Designing a minibinder against YceD

The target is YceD, a large ribosomal RNA subunit accumulation protein from unclassified Betaproteobacteria, possibly just one domain of it.

Target sequence: MSEQVVSDPLKFARGRQSLEGNLPVASMGRLKDGLASEAGIIEYRLSGYLNEEGEPCLRCQVSGALEMICQRCLEPMNYALHVDSVLLLTTDEKLLQDDDPDAPDRILAQQDLPVADLVEEEILLVLPMAPHHPVGECKASAGLSETGKLHPFAALARLKSDKE

The starting binder, 83 residues long: GEKELRRLIERSFLYRLAKKIEKNPDFFEEGPLTKEEISRFIKKFRELADDFIIHGRGSYRDFLREFQREFLEEKRRRKEEGQ

The site combines hydrophobic target residues, including Leu96, Leu124, Leu125 and Met129, with an acidic loop running from Asp98 to Asp105. All structures and effects here come from computation, and none from experiment. Each mutant is compared with the parent sequence, the best design so far.

Binder Leu17, in helix 1, rests against target Leu125. What does L17G do to the interaction?

Result: It is predicted to loosen it, and no reliable pose emerges. Glycine offers no side chain to cover Leu125 and may also destabilize the helix.

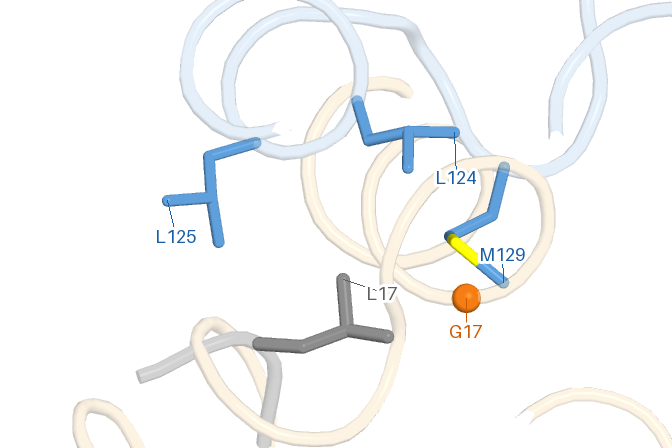
L17G overlaid near target Leu124, Leu125 and Met129, with old side chains gray, new ones orange and target residues blue. Dashes in these pictures mark polar contacts in a single prediction; the text counts only contacts that most of the models share.

Could L17K, at that same position, and F28Y, in a loop with no stable target contact, boost binding?

Result: Yes, predicted binding rises greatly, and this becomes the parent sequence. In a shifted pose, Lys17 still lies against target Leu125 and adds hydrogen bonds to the backbone of Leu124 and Leu127. Tyr28 makes no lasting contact, so lysine's greasy stem and polar tip are the likelier cause, though neither replacement is tested alone.

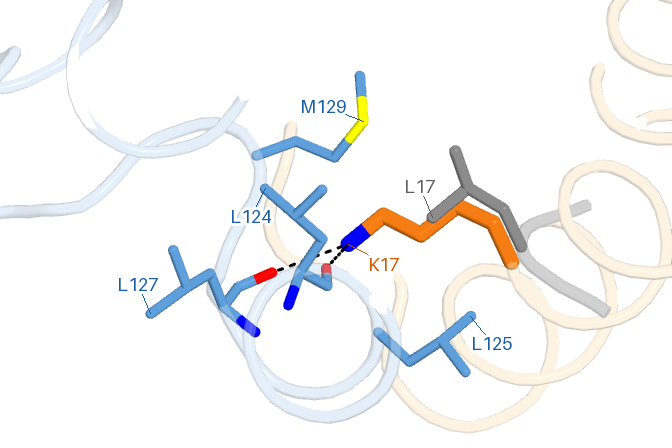
L17K beside target Leu124, Leu125, Leu127 and Met129.

Binder Arg16 lies against target Leu125 and forms salt bridges with Asp105 and Glu122. With R16K, plus K17M at its hydrogen-bonding neighbor, would binding stay the same?

Result: No, it is predicted to fall sharply. The pose shifts, and Lys16 bonds to the backbone of target Arg106 but forms neither salt bridge. Met17 lacks a donor at its tip and only grazes the target leucines. Either loss could be responsible.

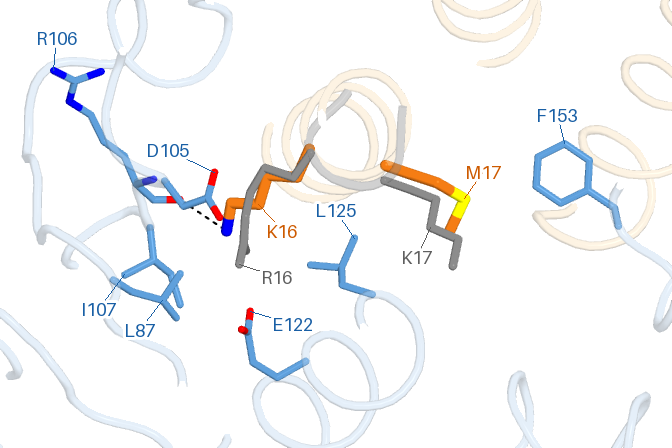
R16K and K17M with target Asp105, Arg106, Glu122 and Leu125.

In helix 1, binder Ser12 brushes target Leu96 and Arg106, while Lys19 meets Pro101 and bonds to the backbone of Ala103. What do S12E and K19P do?

Result: They loosen the modelled interaction severely. The binder sits differently, and neither new residue holds a contact. Proline may break the helix, and glutamate may be unwelcome near an acidic loop.

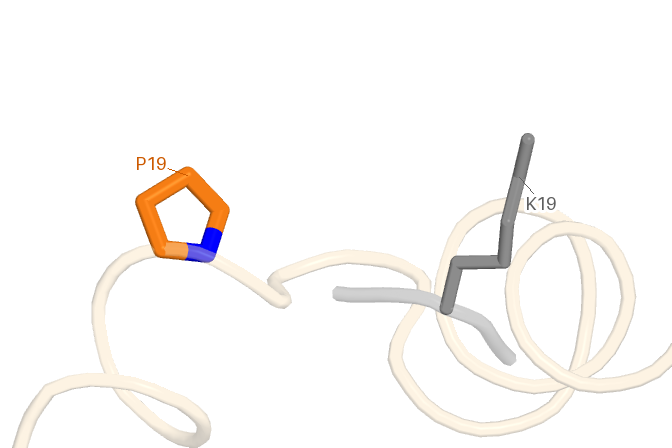
K19P in overlaid binders, with no target residue near enough to draw.

Early in helix 1, binder Leu5 touches target Leu108, and Leu8 touches Glu93, Leu96 and Gln97. Could L5F and L8Q strengthen binding?

Result: No, they likely reduce it greatly. The pose shifts, with Phe5 against target Leu108 and Gln110, and Gln8 trading its packing for a hydrogen bond to Glu93. Added bulk or misplaced polarity could be to blame.

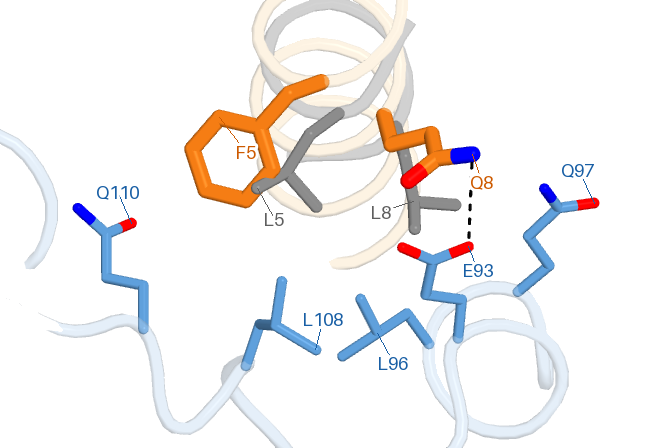
L5F and L8Q near target Glu93, Leu96, Gln97, Leu108 and Gln110.

Binder Arg61, in helix 3, leans on target Asp33 and bonds to its backbone. If R61E and the shortening replacement L8A were the only differences, would binding hold?

Result: Yes, predicted binding is about level, and the parent sequence stays. Ala8 only skims target Gln97, and Glu61 only skims Arg30. New backbone hydrogen bonds, from binder Ser12 to target Leu96 and from Lys17 to target Leu125, may compensate.

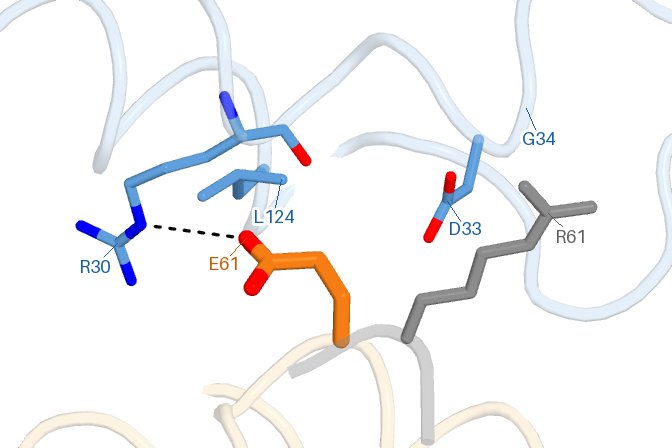
R61E near target Arg30, Asp33, Gly34 and Leu124.

Farther along helix 3, binder Leu72 hardly reaches target Leu159. What does L72R do together with R61M, at the Asp33 contact?

Result: The pair tightens the predicted interaction and enters the parent sequence. Met61 spreads over target Leu31, Asp33 and Gly34, and Arg72 meets Pro152. A flexible nonpolar chain may suit position 61 better than either charge, but the credit cannot be divided.

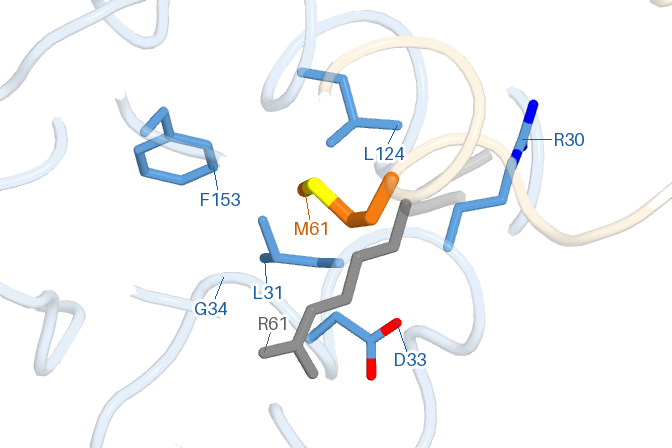
R61M beside target Arg30, Leu31, Asp33 and Gly34.

Binder Ser59, in the loop before helix 3, makes glancing contact with target Asp33. Could S59Y improve binding?

Result: No, computed binding drops steeply. Tyr59 finds no stable partner, the pose shifts, and binder Lys19 and Arg46 lose hydrogen bonds to the acidic loop. Perhaps a small residue is needed to start helix 3 properly.

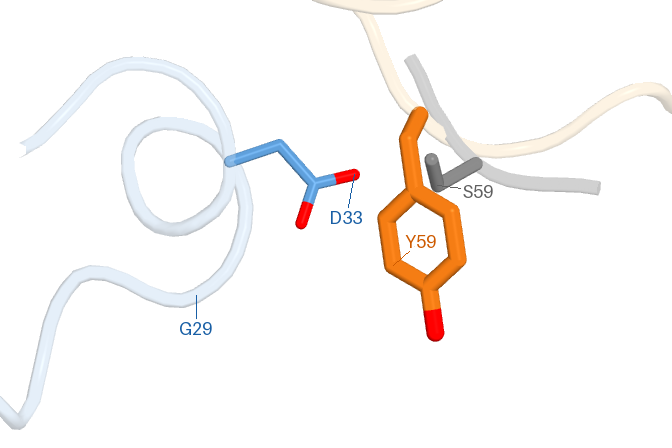
S59Y near target Gly29 and Asp33.

Binder Ser12 still only brushes target Leu96 and Arg106. With S12N alone, would binding be unchanged?

Result: No, it is predicted to increase, and Asn12 joins the parent sequence. It settles against target Leu96 and hydrogen-bonds to the backbone of Arg106. The neutral amide apparently supplies the reach that serine lacks, without glutamate's charge.

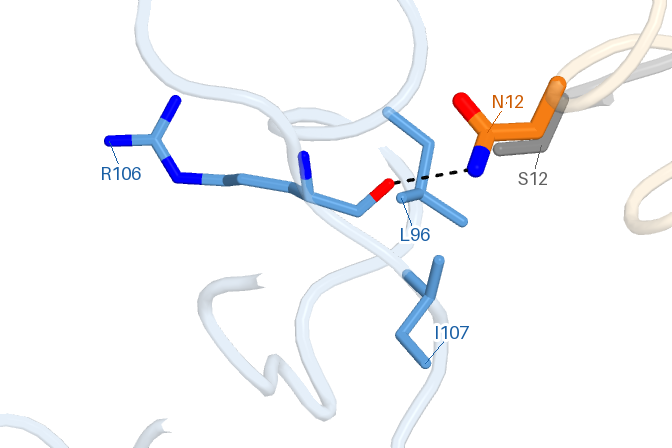
S12N with target Leu96, Arg106 and Ile107.

In helix 3, binder Tyr60 covers target Arg30 and Leu124, while Gln68 lies against Met129 and bonds to its backbone. What do Y60S and Q68R do?

Result: They weaken the modelled interaction. The pose shifts and neither new residue keeps a contact. Serine is probably too short to replace the ring, and arginine may not fit where glutamine does.

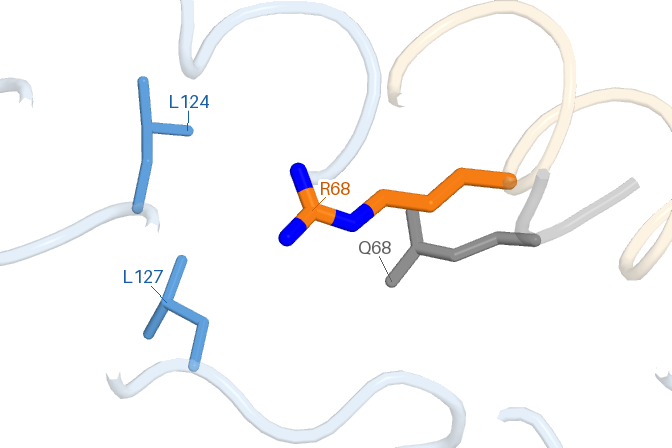
Q68R in overlaid binders, near target Leu124 and Leu127.

In helix 1, binder Leu8 contacts target Glu93 and Leu96, and Tyr15 contacts Asp99. Could L8W and Y15F raise affinity?

Result: No, they likely lower it. Trp8 meets target Gln97 instead, while Phe15 stays against Asp99. Tryptophan may be too bulky for leucine's place, though the missing tyrosine hydroxyl could also matter.

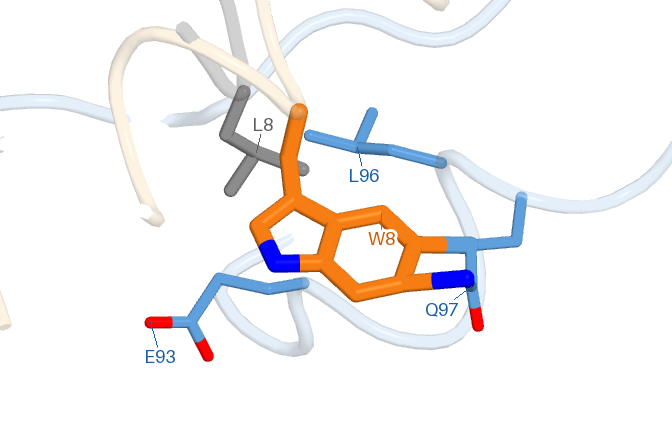
L8W near target Glu93, Leu96 and Gln97.

If Y15I alone replaced that binder ring against target Asp99, would binding remain the same?

Result: No, the predicted decrease is large. Ile15 touches target Gln97 and Asp99, but the pose shifts and binder Tyr60 leaves target Arg30. Tyrosine may help set the binder's orientation, although the local contacts do not explain so large a loss.

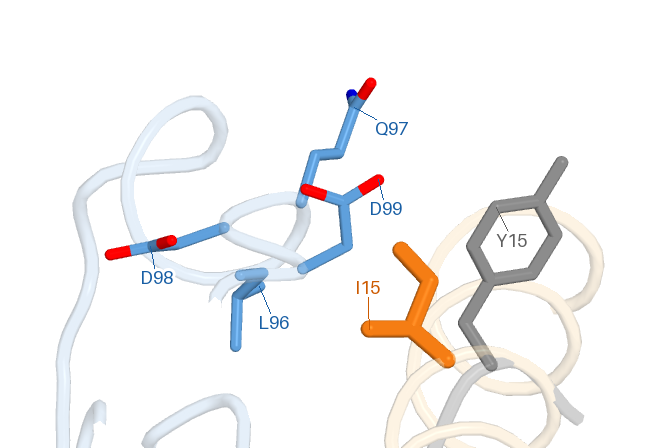
Y15I beside target Leu96, Gln97, Asp98 and Asp99.

Binder Ile21, in helix 1, touches target Met129, and Asp26, in the following loop, touches Pro128. What do I21A and D26F do?

Result: They loosen the predicted interaction greatly. Ala21 has no steady contact, Phe26 lies on target Met129, and binder Lys19 and Lys23 lose contacts with the acidic loop. The new ring seems a poor substitute for the original packing.

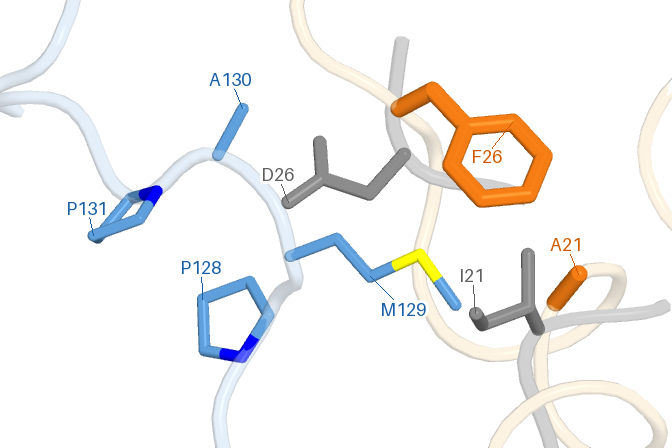
I21A and D26F near target Pro128, Met129, Ala130 and Pro131.

Binder Arg65, in helix 3, bonds to the backbone of target Asp33. Could R65Y help binding, along with D26R at the Pro128 contact?

Result: No, binding likely falls a long way. In a shifted pose, Arg26 has no lasting contact, and Tyr65 merely grazes target Asp33, Gly34 and Ala154. Both mutants lacking Asp26 fare badly, hinting that a short polar residue suits this loop, but each carries a second replacement.

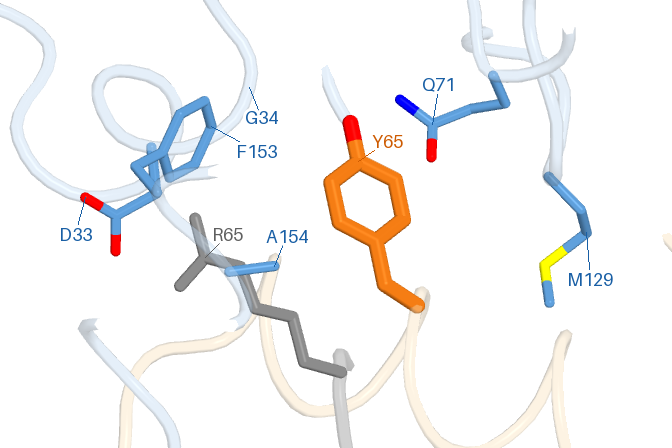
R65Y near target Asp33, Gly34, Phe153 and Ala154.

Binder Glu30, in the loop after helix 1, has no stable target contact, while Phe67, in helix 3, touches target Met129. With E30G and F67L, would binding stay level?

Result: No, it is predicted to rise, and both enter the parent sequence. Neither new residue holds a contact. Instead, binder Phe41 reaches target Met129, and Asp26 and Glu29 gain backbone hydrogen bonds with target Met129 and Arg72, respectively. Glycine's flexibility or leucine's smaller size may let the loop settle.

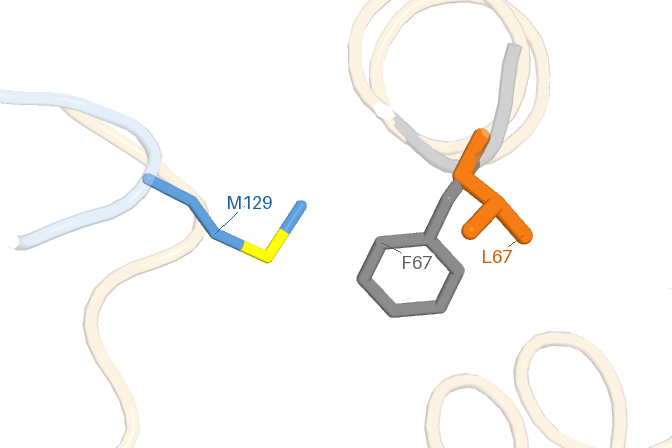
F67L near target Met129.

Binder Arg11, in helix 1, and Lys75, in helix 3, have no steady target partners. What do R11M and K75M do?

Result: They loosen the computed interaction markedly. Met11 reaches target Leu96 and Gln97, and Met75 reaches Leu144, but the pose shifts and binder Asp26 and Glu29 lose their backbone hydrogen bonds. The added packing seems to cost more than it gains.

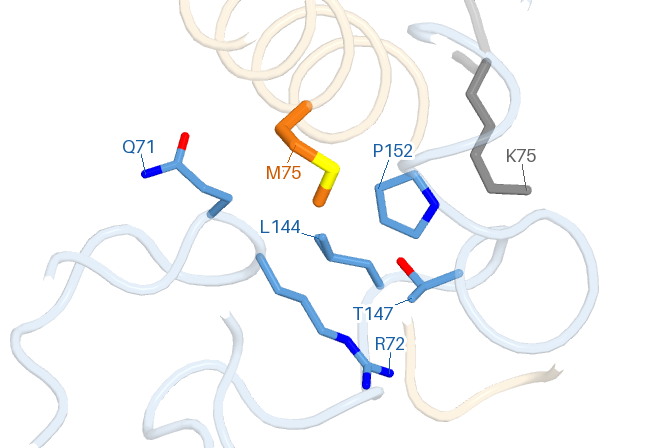
K75M in overlaid binders, near target Gln71, Arg72, Leu144 and Pro152.

The best design carries S12N, L17K, F28Y, E30G, R61M, F67L and L72R. Its interface is confidently modelled, and its predicted binding far exceeds that of the starting binder.

Final sequence: GEKELRRLIERNFLYRKAKKIEKNPDFYEGGPLTKEEISRFIKKFRELADDFIIHGRGSYMDFLRELQREFREEKRRRKEEGQ

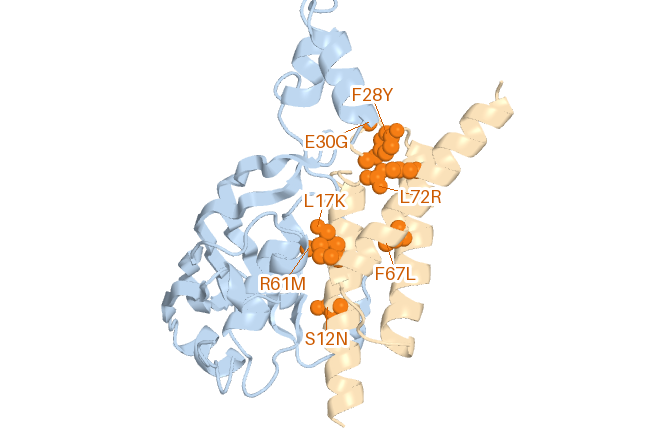
The final complex, with the target pale blue, the binder pale orange and the replaced side chains as orange spheres.

What, then, does YceD want? The predictions favor a first helix that mixes packing with well-placed hydrogen bonds. Binder Leu8 and Phe13 cover target Leu96, Leu124 and Leu125, while a neutral amide at 12 and lysine at 17 reach the target backbone. Tyr15 is best retained, and the positive Arg16, Lys19, Lys20 and Lys23 complement the acidic loop.

Around target Met129, the models favor nonpolar binder residues at 21, 27, 41 and 64, glutamine at 68, and a loop whose backbone can bond through Asp26 and Glu29. Tyr60 and Met61 cover the target surface from Arg30 to Gly34.

The predictions argue against glycine or proline in the contacting part of helix 1, bulky residues at 26 or 59, and new hydrophobic contacts that displace backbone hydrogen bonds. Many of these preferences rest on paired replacements and are correspondingly less certain.